The target is the HicA toxin of a Bradyrhizobium toxin-antitoxin system, or possibly one domain of it: MHKQKKPAAELEEIVKQRIGAGDFKVTVHRNPETGWHATIYGRQPAEVHRCQIMAETVVAELCQHYDLAD

The starting binder is a 122-residue nanobody, numbered sequentially rather than by an antibody scheme: QVQLQESGGGLVQAGGSLRLSCAVSGSISGLLFLDWYRQAPGKQRELVASLDSDGSAEYADSVKGRFTITRDNAKNTVYLQMNSLKPEDTAVYYCHAVLPSIPRPGFFLHYWGQGTQVTVSS

The site is mostly helical. One stretch of the target presents Ala46, Glu47, His49, Arg50, Ile53, Met54, Thr57, Val58 and Glu61, while another offers Arg18 and Ile19, followed by a loop containing Gly20 and Ala21. Nothing here has been measured, and every structure and outcome is a computer prediction. Each trial makes one or more replacements in the parent, the best design up to that point.

Q: Would Phe108Leu leave predicted binding unaffected? The binder's Phe108, in CDR3, rests on the target's Met54, Thr57 and Val58.

A: No, predicted binding drops sharply, and the variant has no reliable pose on the target. Leucine is still hydrophobic, but it is smaller and lacks a flat ring, so it probably cannot cover this patch as phenylalanine does. The parent stays.

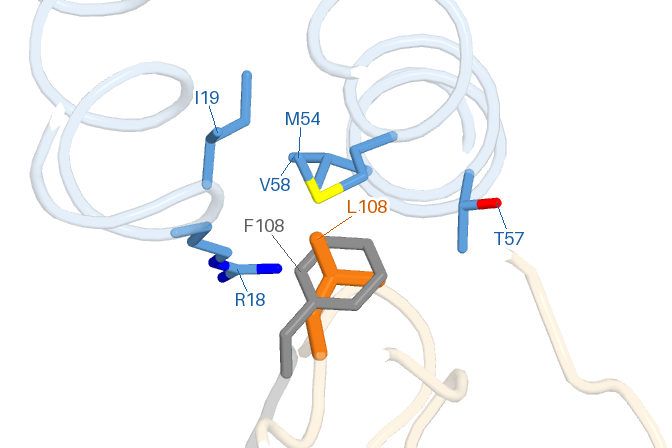
Phe108Leu beside the target's Met54, Thr57 and Val58, with the old side chain in gray, the new one in orange and target residues in blue. Here and below, any dashes link polar atoms that lie close in one sampled model; only those that persist from model to model count as bonds in the text.

Q: Is the Ser50Lys version a better predicted binder than the parent? The binder's Ser50, in CDR2, only grazes the target's Arg50.

A: No, they are on par, and serine stays. The lysine lies against that arginine, and the binder's Glu58 gains a hydrogen bond to the target's His49. Bringing two positive charges together may cancel the value of the added contact.

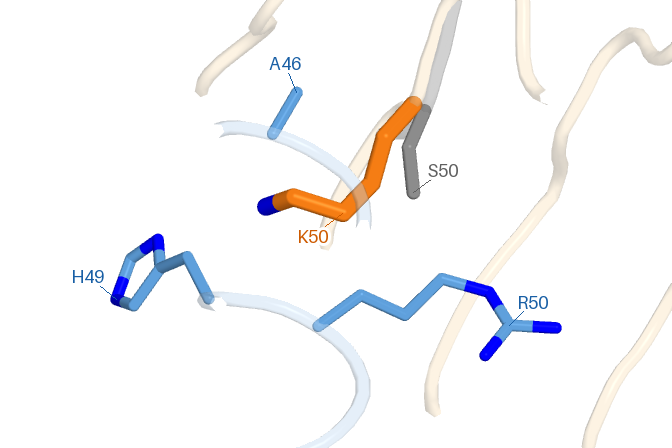
Ser50Lys with the target's Ala46, His49 and Arg50.

Q: Do Val98Ala, Phe107Trp and His110Asn help or hurt? In CDR3, Val98 touches the target's Met54, Phe107 leans on its Arg18, and His110 hydrogen-bonds to the backbone of its Ile19.

A: They hurt predicted binding and are dropped. Tryptophan keeps the Arg18 contact, but alanine leaves Met54 and merely brushes Arg50, while asparagine finds no lasting partner. The shorter side chains at 98 and 110 are plausible causes, though this trial cannot divide the blame.

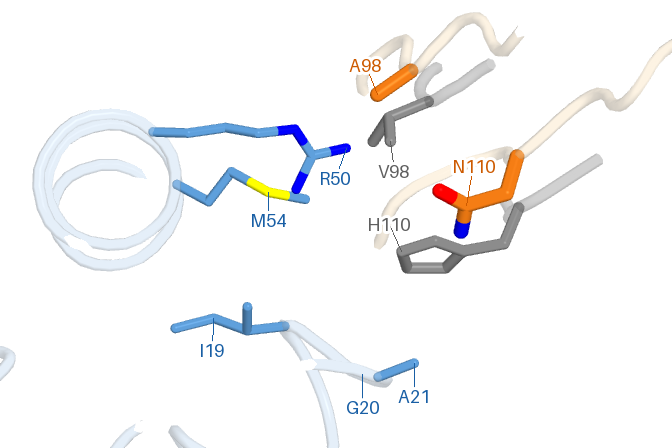
His110Asn and Val98Ala with the target's Ile19, Ala21, Arg50 and Met54.

Q: Would Pro105Asp with Phe108Ala leave predicted binding unchanged? Pro105, in CDR3, lightly touches the target's Arg18 and Glu61, and Phe108 covers the Met54 patch.

A: No, it falls steeply, and the prediction settles on no trustworthy complex. Alanine removes even more of the side chain than leucine does, which could explain the result without any contribution from Asp105. Neither is kept.

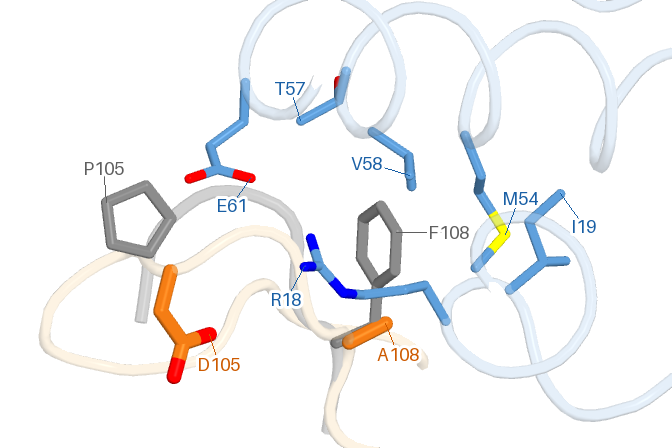
Phe108Ala and Pro105Asp, laid onto the parent's pose, with the target's Arg18, Met54, Thr57, Val58 and Glu61.

Q: Does the version with Glu58Leu and His110Val bind better in the prediction? The binder's Glu58, in CDR2, sits against the target's Ala46 and His49, and His110 bonds to the Ile19 backbone.

A: No, it is a poorer predicted binder, so the parent stands. Leucine keeps both neighbors, but valine, whose side chain cannot hydrogen-bond, loses steady contact. The binder's framework Leu47 also loses its backbone bond to the target's Gln44 and its contact with the target's Glu47. Either replacement could be responsible.

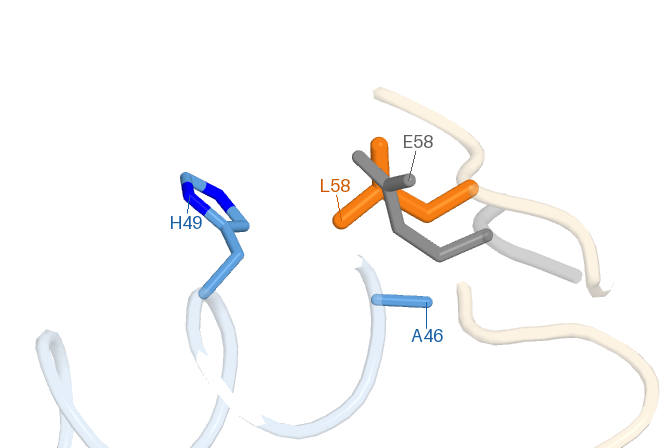
Glu58Leu with the target's Ala46 and His49.

Q: Does Phe107Tyr help or hurt? The binder's Phe107 lies against the target's Arg18.

A: Neither: predicted binding is about the same, and phenylalanine stays. Tyrosine keeps the contact and adds a hydrogen bond to Arg18, while the binder's Trp112 comes to rest on the target's Ala21. A new bond may bring little when both partners could bond to water instead.

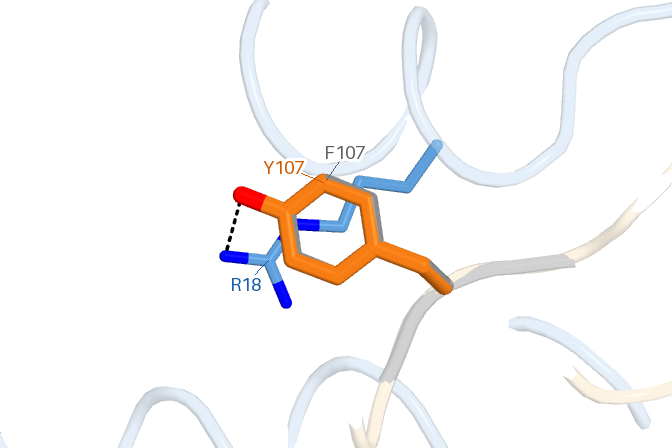
Phe107Tyr with the target's Arg18.

Q: Would Phe33Pro with Phe108Tyr leave predicted binding unaffected? Phe33, in CDR1, covers the target's Arg50, Ile53 and Met54, and Phe108 meets Met54, Thr57 and Val58.

A: No, it drops greatly, with no dependable placement on the target, and both are discarded. Proline removes a ring and constrains the backbone, while tyrosine brings a polar hydroxyl to a largely nonpolar patch. Either might be enough, so tyrosine at 108 is not judged on its own.

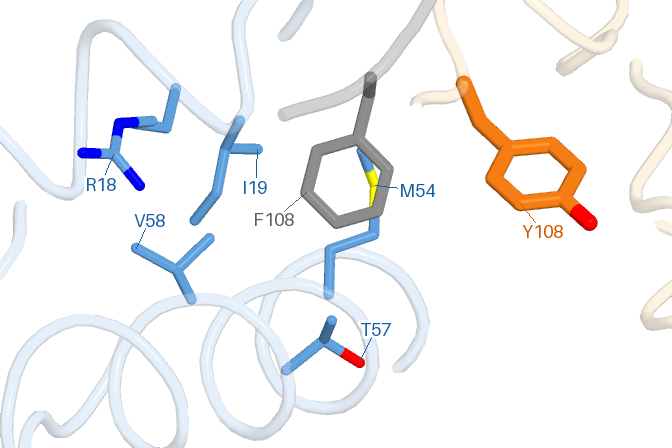
Phe108Tyr, laid onto the parent's pose, with the target's Met54, Thr57 and Val58.

Q: Is the variant with Asp35Glu and Asp54Ser a better predicted binder than the parent? Asp35, in CDR1, forms a salt bridge with the target's Arg50, while the binder's Asp54, in CDR2, has no steady contact.

A: Yes, it is the better one and becomes the parent. Glutamate keeps the salt bridge and also lies against the arginine, probably thanks to its extra methylene. Ser54 stays clear of the target, and the binder's Leu47 loses its bond to Gln44. The contacts point to Glu35, but this pair cannot confirm it.

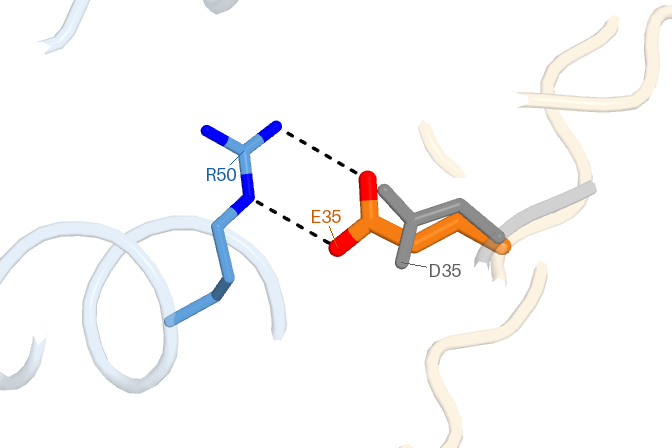
Asp35Glu with the target's Arg50.

Q: Do Glu58Val, Pro105Arg and Gly106Asn help or hurt? The binder's Glu58 touches the target's Ala46 and His49, Pro105 skims Arg18 and Glu61, and the Gly106 backbone hydrogen-bonds to Arg18.

A: They hurt predicted binding, and none is kept. Valine reaches only Ala46, arginine just grazes Arg18, and asparagine trades the backbone bond for contact with Glu61. The binder's Leu47 regains its Gln44 bond and His110 meets the target's Gly20, apparently without making up the loss. Glycine may permit a loop shape that other residues resist.

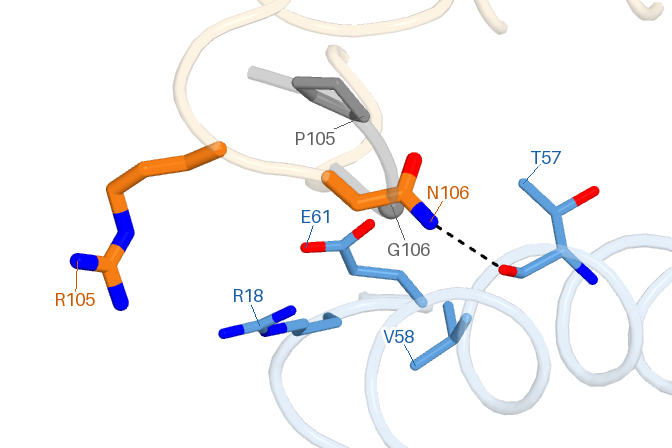
Gly106Asn and Pro105Arg with the target's Arg18 and Glu61.

Q: Would Glu58Tyr with Gly106Ile leave predicted binding as it is? The parent's Glu58 rests on the target's Ala46 and His49, and its Gly106 bonds to Arg18.

A: No, it drops, and the parent stays. Tyrosine keeps both contacts and hydrogen-bonds to His49, but isoleucine hardly reaches Arg18, and the pose shifts. The binder's Asp52 gains a bond to His49 and contact with Ile53. However, its Tyr37 loses bonds to the target's Glu47 and Arg50, its Leu47 leaves Glu47, and its Arg104 nears the like-charged Arg18. The added bulk at either position may force this less favorable fit.

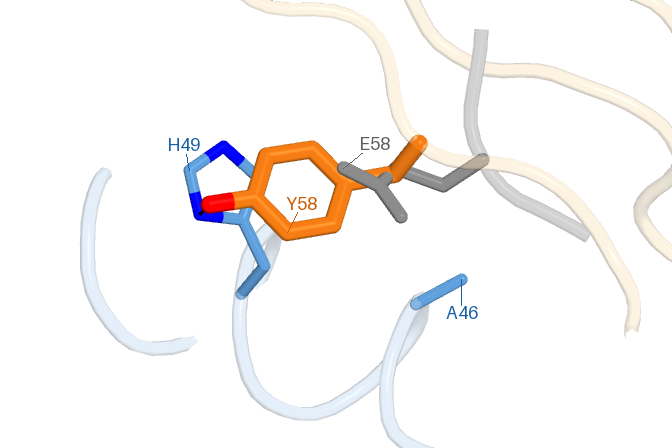
Glu58Tyr with the target's Ala46 and His49.

Q: Does the Phe107Met version bind better than the parent in the prediction? Phe107 leans on the target's Arg18.

A: No, they are level, so phenylalanine remains. Methionine also lies along Arg18, the binder's Leu47 recovers its Gln44 bond, and Pro105 settles against the target's Glu61. This contact with Arg18 does not seem to require an aromatic ring.

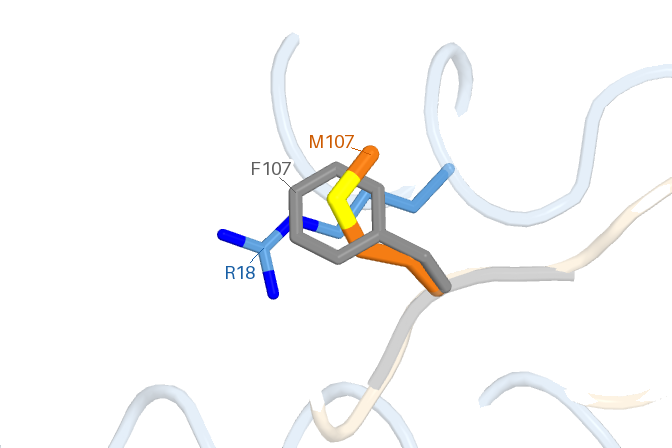
Phe107Met with the target's Arg18.

Q: Do Val98Ala and Phe108Leu help or hurt? Both original residues touch the target's Met54, and Phe108 also reaches Thr57 and Val58.

A: They hurt predicted binding badly, leaving no credible pose, and are dropped. Both shrink the hydrophobic cover over Met54. Phe108Leu alone has a similar effect in the starting design, so this says little about Ala98.

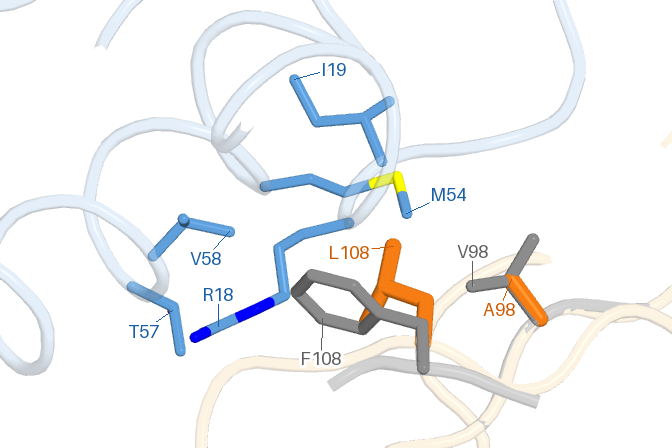
Phe108Leu and Val98Ala, laid onto the parent's pose, with the target's Met54, Thr57 and Val58.

Q: Would Phe107His leave predicted binding unaffected? The phenylalanine's partner is again the target's Arg18.

A: No, predicted binding rises, and His107 is carried forward. Histidine keeps the contact and adds a hydrogen bond to Arg18. Tyrosine makes such a bond too, without a gain, so the bond alone is not the explanation. The smaller polar ring may fit the arginine better, but the contacts do not settle it.

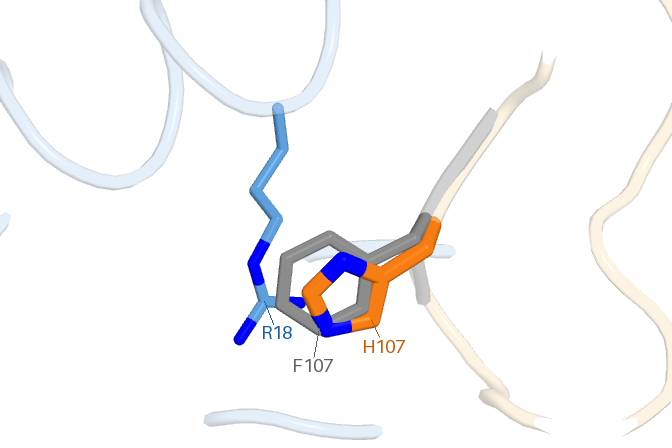
Phe107His with the target's Arg18.

Q: Is the version with Phe33Asp, Ser50Lys and His96Asp a better predicted binder? Phe33 covers the target's Arg50, Ile53 and Met54. The binder's Ser50 grazes Arg50, and His96, in CDR3, lightly touches Ala21 and Arg50.

A: No, it is far poorer, with no reliable bound arrangement, and the parent stays. Ser50Lys alone is neutral in the starting design, which casts suspicion on the aspartates. Although they could attract Arg50, replacing Phe33 would put a charge against nonpolar Ile53 and Met54, a likely cost.

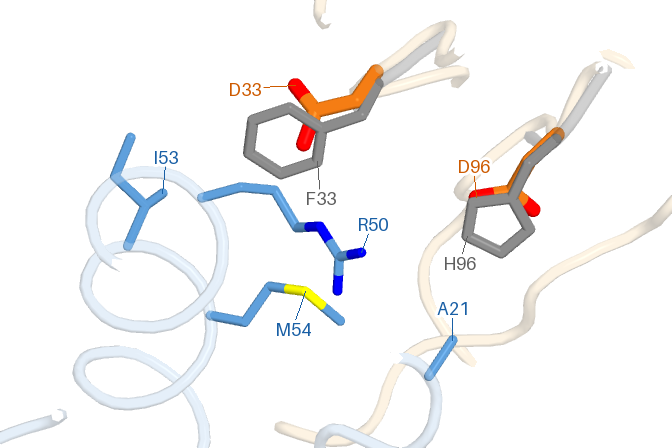
Phe33Asp and His96Asp, laid onto the parent's pose, with the target's Ala21, Arg50, Ile53 and Met54.

Q: Do Asp52Glu, His96Tyr and Leu99Arg help or hurt? The binder's Asp52 in CDR2 and Leu99 in CDR3 have no steady contacts, while His96 skims the target's Ala21 and Arg50.

A: Neither: predicted binding holds about level, and the parent is unchanged. Tyrosine rests on Ala21, glutamate brushes His49 and Ile53, and arginine finds no partner. These additions may be too small to matter, or they may offset one another.

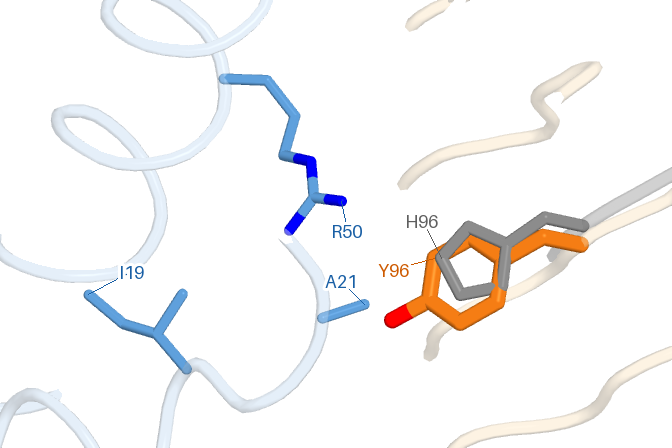
His96Tyr with the target's Ile19, Ala21 and Arg50.

Q: Would Glu35Asp leave predicted binding unaffected? The binder's Glu35 both lies against the target's Arg50 and forms a salt bridge with it.

A: No, it drops, so glutamate stays. Aspartate keeps the salt bridge but loses the additional packing. With the charge unchanged, length is the likely difference, which supports crediting Glu35 for the earlier gain from Asp35Glu with Asp54Ser.

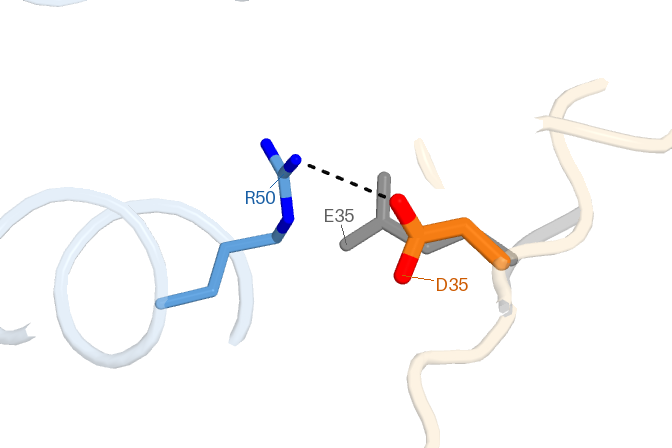
Glu35Asp with the target's Arg50.

Q: Is the variant with Glu35Asp, His96Tyr and Pro100Leu a better predicted binder than the parent? Glu35 pairs with the target's Arg50, His96 grazes Ala21 and Arg50, and Pro100, in CDR3, has no steady contact.

A: Yes, it is better, and all three are kept. Aspartate retains the salt bridge, tyrosine sits on Ala21, and leucine just reaches the target's Thr57. The binder's Phe108 now also meets Arg18, and His110 moves its hydrogen bond from the Ile19 backbone to that of Arg18. Since Glu35Asp alone hurts, the gain probably comes from Tyr96, Leu100 or the combination, perhaps through a resettling of CDR3.

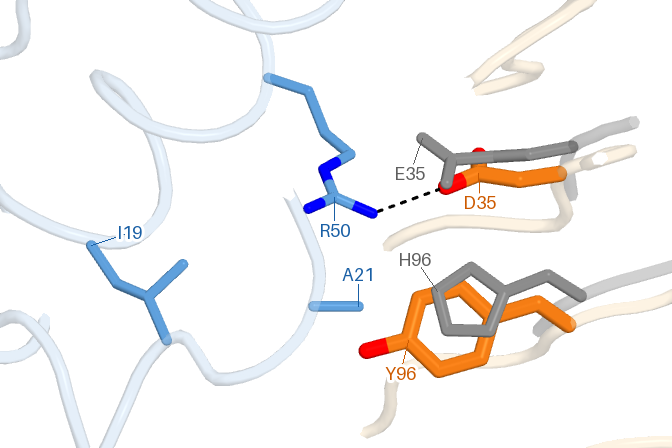
His96Tyr and Glu35Asp with the target's Ile19, Ala21 and Arg50.

That variant is the best overall. It differs from the start by Asp54Ser, His96Tyr, Pro100Leu and Phe107His, and is predicted to bind far better, with a confidently modelled interface: QVQLQESGGGLVQAGGSLRLSCAVSGSISGLLFLDWYRQAPGKQRELVASLDSSGSAEYADSVKGRFTITRDNAKNTVYLQMNSLKPEDTAVYYCYAVLLSIPRPGHFLHYWGQGTQVTVSS

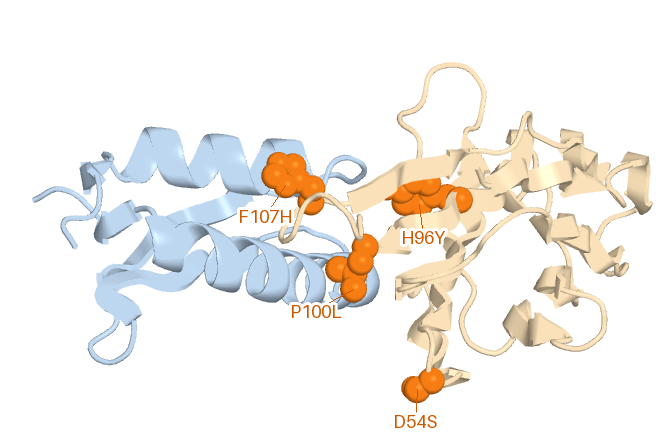
The final complex, with the target in pale blue, the binder in pale orange and side chains that differ from the start as orange spheres.

The predictions favor hydrophobic cover around the target's Met54, supplied by the binder's Phe33, Val98 and Phe108. The evidence is clearest at 108, where even leucine causes a large loss. Phe33 and Val98 also look worth keeping, though they are only ever replaced alongside other residues.

At the target's Arg50, the favored designs place an acid at binder position 35 and a hydrogen bond from Tyr37. Glutamate beats aspartate in the direct comparison, yet the best design has aspartate, and glutamate is untested alongside Tyr96 and Leu100 together. Nearby, the binder's Leu47 and Glu58 cover the target's Ala46, Glu47 and His49.

Around the target's Arg18, the predictions favor histidine at 107, with Gly106 and His110 retained for hydrogen bonds involving backbone atoms. The binder's Tyr96 and Trp112 set their rings against the target's Ala21. Avoid shrinking the side chains over Met54 or putting charge there, be wary of bulk at 106, and do not assume that an extra hydrogen bond improves predicted binding.